# Side-chain replacements in an antibody against ribosomal protein eL31

Our target is the large ribosomal subunit protein eL31 from the TACK group.

Target sequence: MKDKGKEKSREVELTIPLKIARRKKPSWKRSEKAVKFLREFVMKNFKGYEVKIAPEVSNYIWSRGNENPPRKIKVTVIPDEEDKTALVKLPESD

Starting antibody Fv, numbered sequentially along each chain: VH: EVQLQQSGAELVRPGALVKLSCKASGFSITYRHMHWVKQRPEQGLEWIGWIRPFDGYTIYDPRFRGKASITADTSSNTAYLQLSSLTSEDAAVYYCATPAEEGGDGMAYWGQGTTLTVSA VL: DIQMTQSPSSLFASLGGKVTITCKASQDVSYWFAWFQHKPGKGPRLLIHYVDRLAPGIPSRFSGSGSGRDYSFSISNLEPEDIATYYCLQDNDTATFGGGTKLEIK

Backbone model:
Amino acid sequence: MKDKGKEKSREVELTIPLKIARRKKPSWKRSEKAVKFLREFVMKNFKGYEVKIAPEVSNYIWSRGNENPPRKIKVTVIPDEEDKTALVKLPESD
Amino acid sequence: EVQLQQSGAELVRPGALVKLSCKASGFSITYRHMHWVKQRPEQGLEWIGWIRPFDGYTIYDPRFRGKASITADTSSNTAYLQLSSLTSEDAAVYYCATPAEEGGDGMAYWGQGTTLTVSA
Amino acid sequence: DIQMTQSPSSLFASLGGKVTITCKASQDVSYWFAWFQHKPGKGPRLLIHYVDRLAPGIPSRFSGSGSGRDYSFSISNLEPEDIATYYCLQDNDTATFGGGTKLEIK
């Protein structure tokens, strides 16, 4: 369908403030809670959809260690209206 | 500039139906929840519901089911609130609101409000 | 459904002073908690979201805190422009505003 550039009329980019999940959490749980917050954030925005988080997203959050998740993460959410699923993935470059 | 521009004041008769509008400029409503809020002077703010325009999914406060109907038209970038079977209890200022970003949280941007008067 | 009990319903305060407003939810609410300012003739203004984060352009004399069911909002160094009605909001599944607090000077 596309040769170059990106036509993402059905994709939604979100910037999720993972630092919100850090409050009163033990530091060794920060990445676990960040992934949980990301899921809750997307579930809230796509209520009625089954949220599916691609493993690359979790791996990215954990890649800086258990105690140092990124403060924000940009993701692409791809809703499927027929299946009522919302796939969460990292944004594609290029 | 991001703006929510609401339709003008309405004076309606009891038992009638009214449809209020909220037009967005500076952003697309397609992937944002569009909220409606009722404000009566002595009753404060009451959340009515929201719509997700891309698929039309709506959620309402139970107190407004059967009274309110929220719709959206992505081609005109406009959300609507329809109120049916109007009574004096429906006389209020009605606001639309939306998060600051697509998929964002809460009600960061607000329209100017639409005053609804219901005359006997 | 979640009920929000906001206290007090009205406050009188002095310029330069500090006020604190509380909201209690009927059940635990997570990060989806906000505070709004509302003045007659204008739409509400978001002050605090995610419990304790200032909205863009909001001065740091506004603050929020809380967890579980118990949430607080404070204004320090009160200014005349702070005369308004303030509302808490939980916004998890459905949204619920508190009953409001009218802040008056003197």
């Amino acid at each position: 369908m596309k040769d170059k550039g990106k036509e993402k009329s059905r994709e939604v980019e979100l910037t999720i403030p993972l630092k919100i999940a850090r409050r009163k959490k033990p530091s060794w749980k920060r990445s676990e809670k960040a992934v949980k917050f990301l899921r809750e954030f997307v579930m809230k925005n796509f209520k009625g959809y089954e949220v599916k988080i691609a493993p690359e997203v979790s791996n990215y959050i954990w890649s800086r260690g258990n105690e140092n998740p990124p403060r924000k993460i940009k993701v692409t959410v791809i809703p499927d209206e027929e299946d009522k699923t919302a796939l969460v993935k990292l944004p594609e470059s290029d | 500039e991001v703006q929510l521009q609401q339709s003008g004041a309405e004076l309606v008769r009891p038992g009638a139906l009214v449809k209020l509008s909220c037009k967005a400029s500076g952003f697309s409503i397609t992937y944002r929840h569009m909220h409606w809020v009722k404000q009566r002077p002595e009753q404060g703010l009451e959340w009515i519901g929201w719509i997700r325009p891309f698929d039309g999914y709506t959620i309402y406060d139970p107190r407004f089911r059967g009274k309110a109907s929220i719709t959206a038209d992505t081609s005109s970038n406009t959300a609507y609130l329809q109120l049916s079977s109007l009574t004096s209890e429906d006389a209020a200022v009605y606001y639309c609101a939306t998060p600051a970003e697509e998929g964002g949280d809460g009600m960061a941007y607000w329209g100017q409000g639409t005053t609804l008067t219901v005359s006997a | 459904d979640i009920q929000m009990t906001q206290s007090p319903s009205s406050l009188f305060a002095s310029l330069g002073g500090k006020v604190t407003i509380t909201c209690k939810a009927s059940q635990d609410v997570s990060y989806w908690f906000a505070w709004f300012q509302h003045k007659p003739g204008k739409g509400p203004r978001l002050l605090i979201h995610y419990v304790d984060r200032l909205a863009p352009g909001i001065p740091s004399r506004f603050s929020g805190s809380g967890s579980g069911r118990d949430y607080s909002f404070s204004i320090s160094n009160l200014e005349p422009e702070d005369i308004a009605t303030y509302y808490c909001l939980q916004d998890n599944d459905t949204a619920t505003f508190g009953g409001g607090t009218k802040l008056e000077i003197k």

All structures and binding effects here are computational predictions, and none has been checked by experiment.

## Heavy Gly103Arg and light Asn92Gly

We begin with heavy Gly103Arg and light Asn92Gly, a pair predicted to impair binding severely. In the starting design, the backbone of heavy Gly103, in CDR-H3, hydrogen-bonds to target Asn45, while light Asn92, in CDR-L3, grazes target Lys44. The mutant cannot be placed reliably on the target, so we cannot blame either replacement. The starting design remains the current lead.

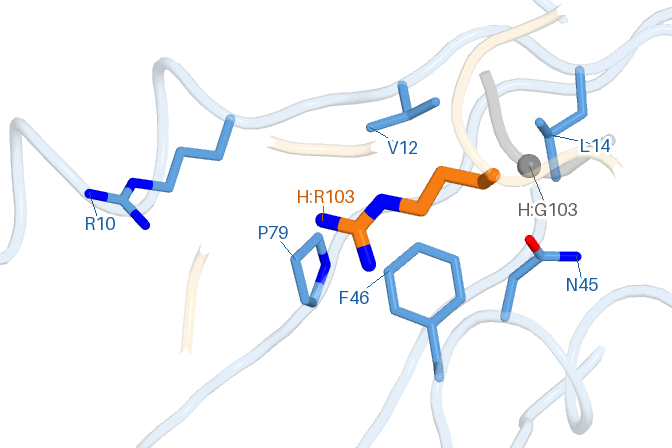
Heavy Gly103Arg near target Val12, Leu14, Asn45 and Phe46, with the old side chain gray, the new one orange and target residues blue. The close-ups each come from a single predicted structure, whose polar contacts are dashed; a bond that most other predictions lack is treated as absent in the text.

## Light Arg53Tyr and Asn92Ser

Light Arg53Tyr with Asn92Ser is predicted to improve binding. Light Arg53, in CDR-L2, packs on target Ile20 but holds a positive charge near target Lys19 and Arg23. Tyrosine lies against target Pro17, Lys19 and Ile20 and hydrogen-bonds to the Ile20 backbone. Light Ser92 still only brushes target Lys44. Relief of repulsion is a plausible explanation, although the replacements are not separated. Both enter the current lead.

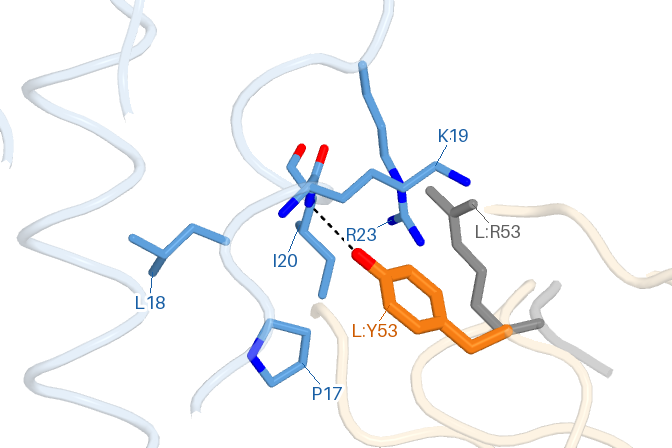
Light Arg53Tyr beside target Pro17, Lys19, Ile20 and Arg23.

## Heavy Tyr31Phe

In CDR-H1, heavy Tyr31Phe is predicted to be harmless. Tyrosine rests on target Val12, and phenylalanine keeps that contact while reaching target Arg10. The hydroxyl appears dispensable, but removing it brings no clear gain, so tyrosine stays.

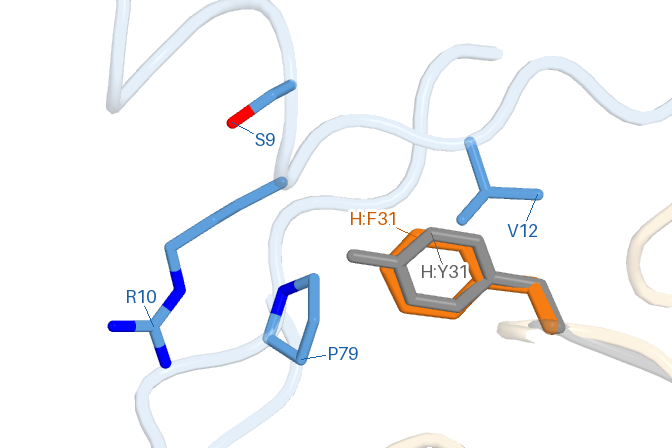
Heavy Tyr31Phe near target Arg10, Val12 and Pro79.

## Heavy Asp55Leu

Heavy Asp55Leu, in CDR-H2, is predicted to be harmful. Aspartate hydrogen-bonds to target Tyr49, which a leucine side chain cannot do. Leucine settles against target Phe46, the antibody shifts, and heavy Arg52 loses its hold on target Tyr49 and the Lys47 backbone. The new hydrophobic contact seems a poor exchange, and we keep aspartate.

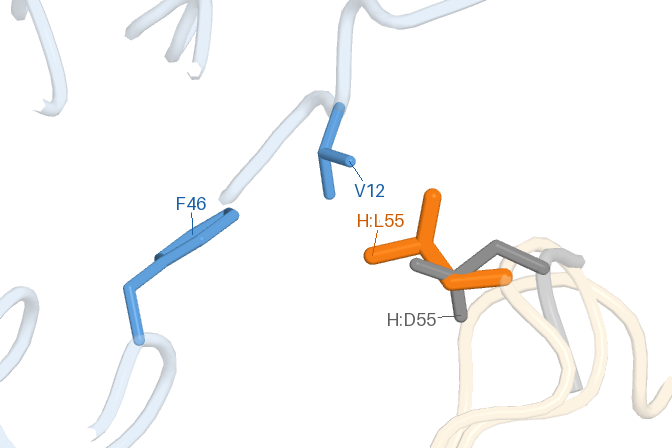
Heavy Asp55Leu with target Val12 and Phe46, the old binder overlaid on the new pose.

## Heavy Tyr57Arg

Further along that loop, heavy Tyr57Arg is predicted to impair binding. Both side chains lie against target Lys47, but arginine brings a like charge close to it, which probably costs something. Heavy His33 also loses its hydrogen bond to the target Asn45 backbone. The current lead is unchanged.

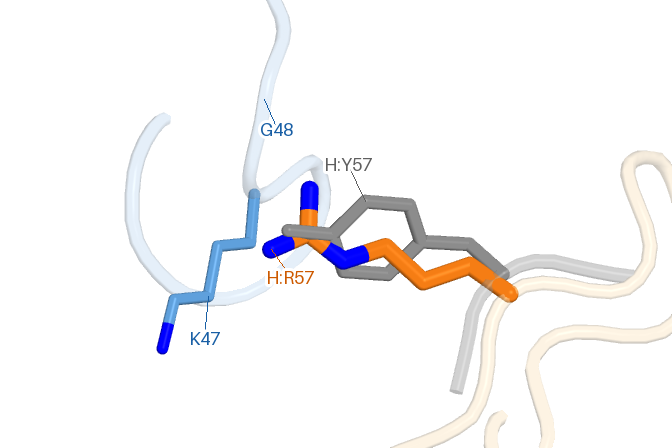
Heavy Tyr57Arg beside target Lys47 and Gly48.

## Heavy Arg52Gln

Heavy Arg52Gln, also in CDR-H2, is predicted to be helpful. Arginine hydrogen-bonds to the backbone of target Lys47 and leans on target Tyr49. Glutamine preserves the bond and packs against target Phe46 and Lys47, while heavy Trp50 also makes contact with that lysine. A shorter, neutral amide may simply fit this loop better. This mutant becomes the current lead.

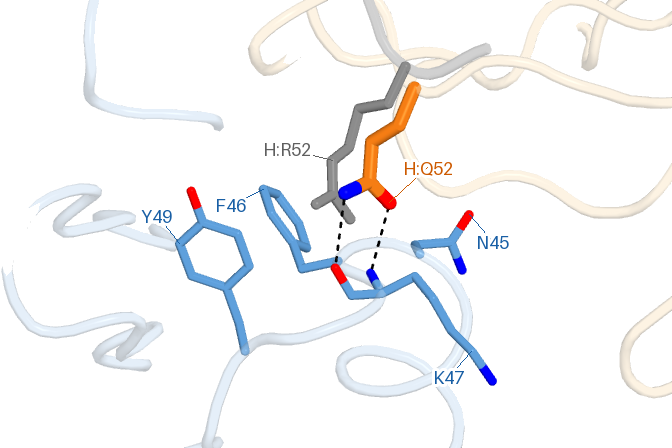
Heavy Arg52Gln beside target Asn45, Phe46, Lys47 and Tyr49.

## Heavy Gly103Arg

On its own, heavy Gly103Arg is predicted to leave binding about the same. The backbone hydrogen bond to target Asn45 disappears, and arginine just skims target Thr15 and Phe41. Our first mutant's trouble may therefore come from light Asn92Gly or the combination, though the background now differs. We retain glycine.

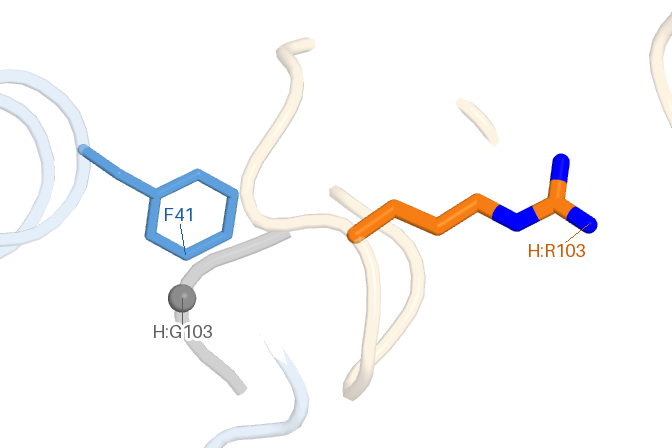
Heavy Gly103Arg near target Phe41, the old binder overlaid on the new pose.

## Heavy Gly103Asp

At the same position, heavy Gly103Asp is predicted to be very harmful. The bond to target Asn45 is lost again, but now the antibody shifts, leaving aspartate only faintly touching target Arg22. Since arginine is tolerated, neither added bulk nor the lost bond is a sufficient explanation. A carboxylate may be unwelcome in this already acidic loop. Glycine stays.

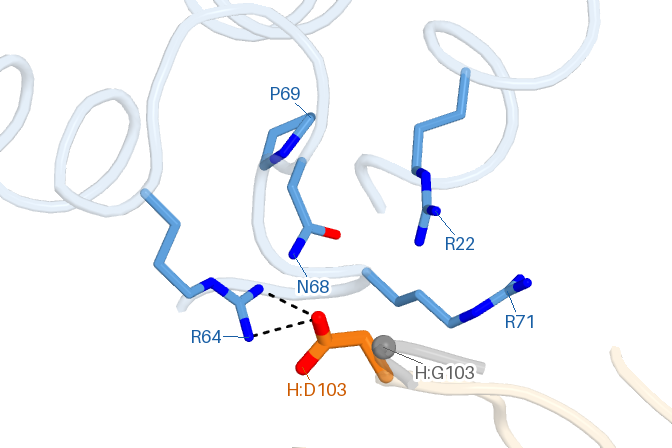
Heavy Gly103Asp with target Arg22, Arg64, Asn68 and Arg71, the old binder overlaid on the new pose.

## Heavy Glu102Ile and light Asp52Asn

Together, heavy Glu102Ile and light Asp52Asn are predicted to be neutral. In CDR-H3, glutamate hardly reaches the target strand from Val12 to Leu14, whereas isoleucine packs on both those hydrophobic residues. In CDR-L2, asparagine gives up aspartate's salt bridge to target Arg23. A gain may cancel a loss, or both may matter little. Neither is kept.

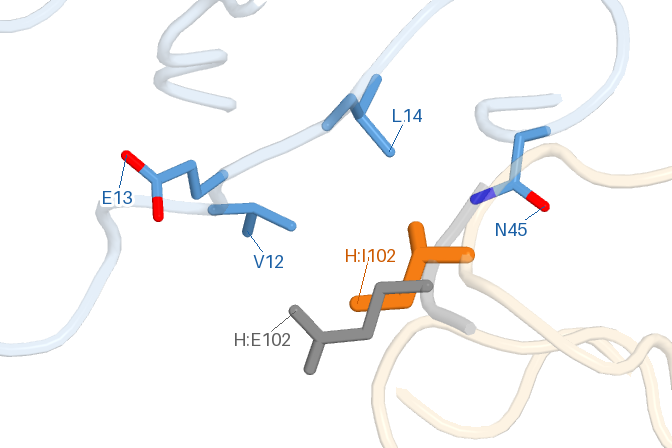
Heavy Glu102Ile near target Val12, Glu13 and Leu14.

## Heavy Phe54Tyr and Glu102Lys

Combining heavy Phe54Tyr with Glu102Lys is predicted to impair binding. In CDR-H2, tyrosine packs on target Phe46 and Tyr49 just as phenylalanine does, and lysine turns a glancing contact with target Val12 into packing. These contacts do not explain the decline. The added hydroxyl or the reversed charge could be responsible, and we drop both.

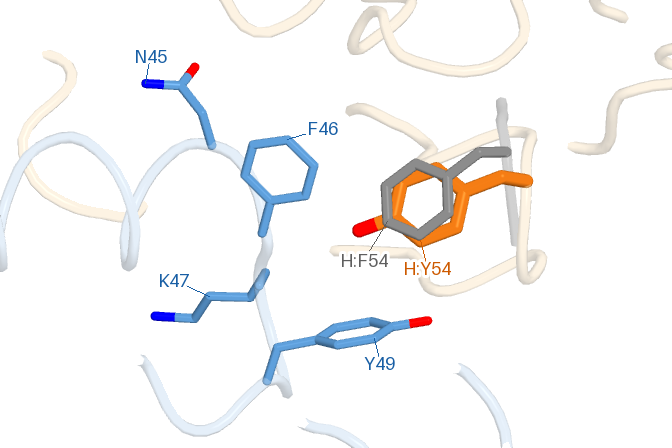
Heavy Phe54Tyr beside target Phe46, Lys47 and Tyr49.

## Heavy Glu102Pro

Heavy Glu102Pro is predicted to be harmless. Proline packs on target Val12, which glutamate only grazes. The position seems to accept both a lost charge and a stiffer backbone, without rewarding the closer contact. The current lead stands.

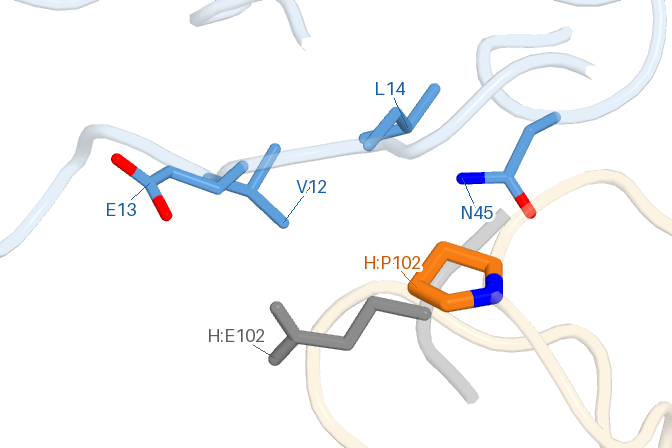
Heavy Glu102Pro near target Val12, Glu13 and Leu14.

## Light Tyr53Ile and Asp91His

Light Tyr53Ile with Asp91His is predicted to make little difference. Tyrosine spans target Lys19, Ile20 and Arg23, while isoleucine here packs only on Ile20. In CDR-L3, histidine keeps the backbone hydrogen bond to target Lys44 but trades aspartate's salt bridge for a hydrogen bond. We cannot separate the effects here, and the pair is set aside.

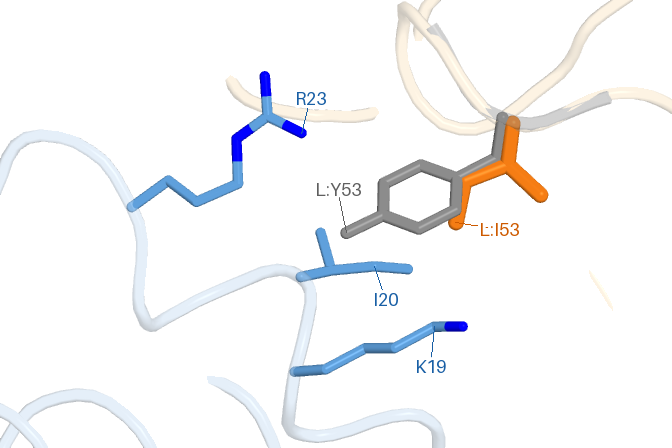
Light Tyr53Ile beside target Lys19, Ile20 and Arg23.

## Light Tyr31Gly and Asp91Asn

For light Tyr31Gly with Asp91Asn, binding is predicted to stay about level. Glycine removes a CDR-L1 ring that covers target Ile20, Ala21 and Phe37. Asparagine keeps the backbone bond to target Lys44 but loses the salt bridge. New salt bridges may compensate, from heavy Glu102 to target Arg10 and from light Asp52 to target Lys19. Neither replacement goes forward.

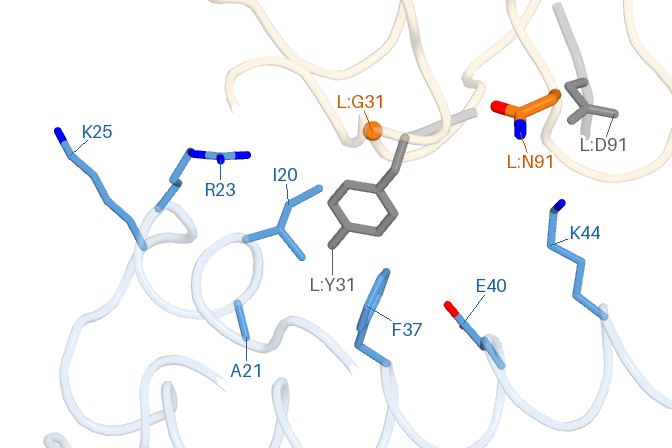
Light Tyr31Gly and Asp91Asn with target Ile20, Ala21, Phe37 and Lys44.

## Heavy Tyr31Phe and light Phe33Leu

Pairing heavy Tyr31Phe with light Phe33Leu is predicted to be harmless. Heavy Phe31 keeps tyrosine's contacts with target Val12 and Phe46 and adds Arg10 and Pro79. Light position 33 has no lasting target contact with either side chain. Again either ring seems to serve on the heavy chain, and we keep the current lead.

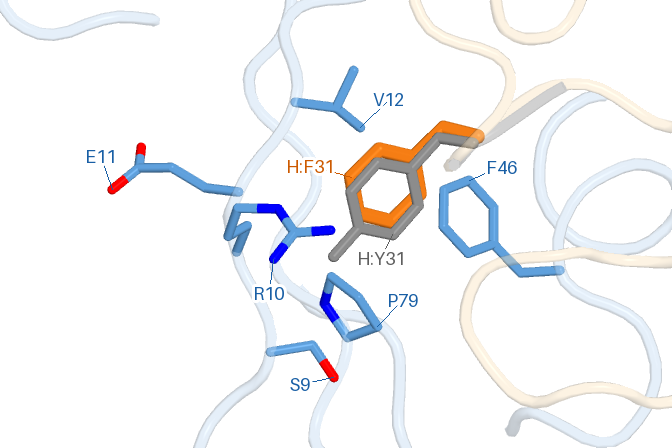
Heavy Tyr31Phe among target Arg10, Val12, Phe46 and Pro79.

## Heavy Gly104Asn

Back in CDR-H3, heavy Gly104Asn is predicted to have little effect. Glycine only brushes target Phe41 and Asn45. Asparagine packs against that same Asn45, but heavy His33 stops doing so, suggesting that one contact merely substitutes for another. Glycine stays.

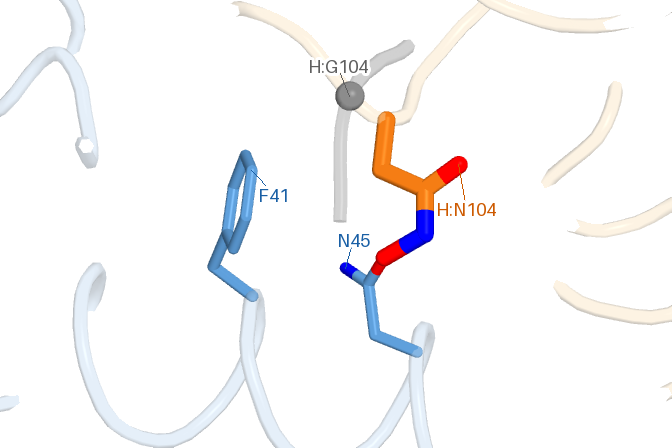
Heavy Gly104Asn beside target Phe41 and Asn45.

## Light Tyr53Ile

Taken alone, light Tyr53Ile is predicted to improve binding. Isoleucine lets go of target Arg23 but packs on Lys19 and Ile20, where a compact hydrocarbon side chain may fit better than a ring. Elsewhere, heavy Glu101 gains packing on target Leu14 and a hydrogen bond to the Thr15 backbone, and heavy Asp105 meets target Asn45. The result suggests that light Asp91His masks the benefit in the earlier pair. This mutant is now the current lead.

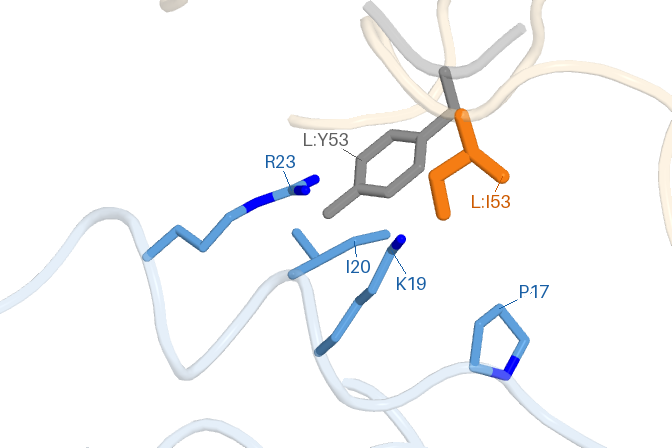
Light Tyr53Ile beside target Pro17, Lys19, Ile20 and Arg23.

## Heavy Gln52Glu

Heavy Gln52Glu is predicted to impair binding drastically. Glutamine packs on target Phe46 and Lys47 and hydrogen-bonds to the Lys47 backbone, whereas the mutant has no dependable bound arrangement. Arginine and glutamine can both donate a side-chain hydrogen bond, and charged glutamate cannot. That may matter more than any attraction to the lysine. We keep glutamine.

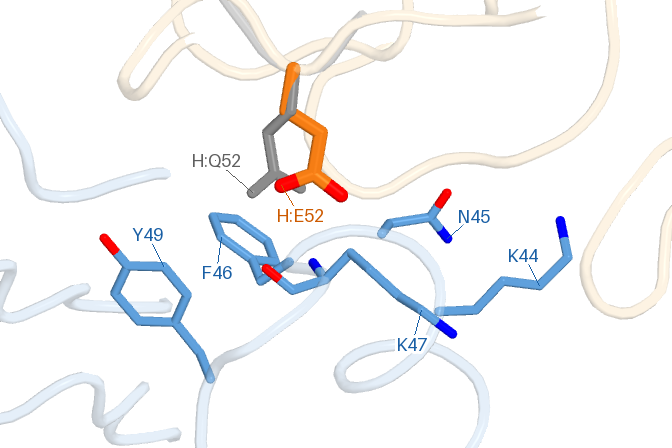
Heavy Gln52Glu near target Phe46, Lys47 and Tyr49, the mutant overlaid on the earlier pose.

## Heavy Tyr31Glu

Heavy Tyr31Glu is predicted to be severely harmful. Tyrosine rests on target Arg10, Val12 and Pro79, but glutamate holds no lasting contact. Heavy Glu101 also leaves target Leu14 and Thr15, and heavy Asp105 leaves target Phe41. Since phenylalanine is tolerated, this patch probably wants a broad nonpolar surface. Tyrosine stays.

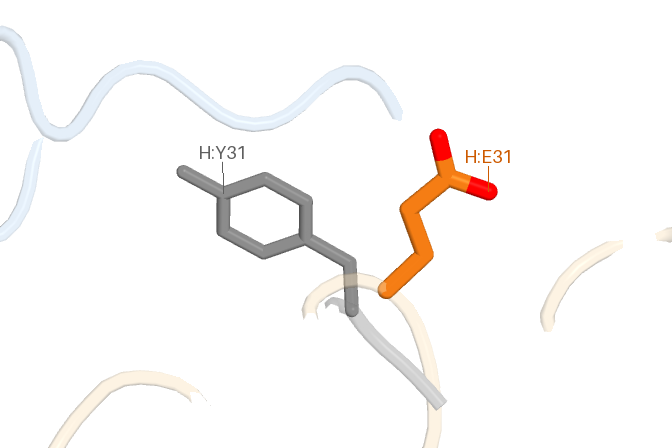
Heavy Tyr31Glu, the old binder overlaid on the new pose.

## The resulting design and the target's preferences

The best design carries heavy Arg52Gln, light Arg53Ile and light Asn92Ser. Its interface is modeled with confidence, and it is predicted to bind far better than the starting antibody.

Final sequence: VH: EVQLQQSGAELVRPGALVKLSCKASGFSITYRHMHWVKQRPEQGLEWIGWIQPFDGYTIYDPRFRGKASITADTSSNTAYLQLSSLTSEDAAVYYCATPAEEGGDGMAYWGQGTTLTVSA VL: DIQMTQSPSSLFASLGGKVTITCKASQDVSYWFAWFQHKPGKGPRLLIHYVDILAPGIPSRFSGSGSGRDYSFSISNLEPEDIATYYCLQDSDTATFGGGTKLEIK

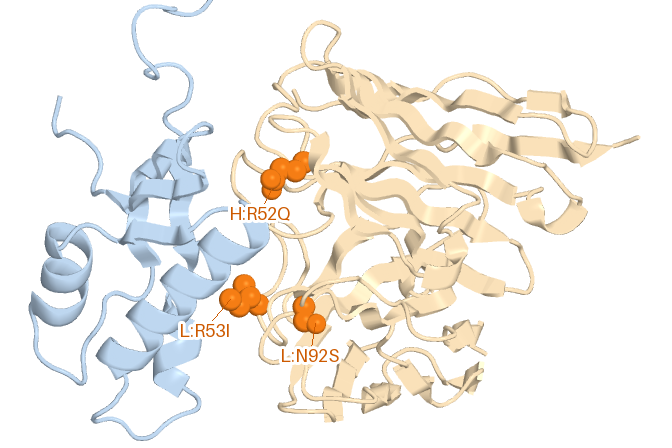
The whole final complex, with the target pale blue, the binder pale orange and side chains that differ from the start as orange spheres.

So what do the predictions favor? Around target Phe46, Lys47 and Tyr49, they favor a neutral hydrogen-bond donor at heavy 52, flanked by the rings of heavy Trp50, Phe54 and Tyr57. Against target Arg10, Val12 and Pro79, they favor an aromatic residue at heavy 31. Beside target Lys19 and Ile20, they favor an uncharged side chain at light 53, with isoleucine the best of those tried.

Light Tyr31, Trp32 and Tyr50 cover the helical surface around target Ile20, Phe37 and Phe41, while heavy His33 and Glu101 hydrogen-bond to the target backbone. Aspartates supply salt bridges: light 52 to target Arg23, light 91 and heavy 105 to target Lys44, and light 93 to target Lys47. These are modeled contacts whose individual worth is less certain, since light 31, 52 and 91 all change in paired mutants without a predicted net loss.

The predictions argue against arginine at heavy 57 and leucine at heavy 55, and most strongly against acids at heavy 31, 52 and 103. Basic as this surface is, they favor negative charge only where it is well placed, and neutral, well-fitting side chains alongside the target's lysines.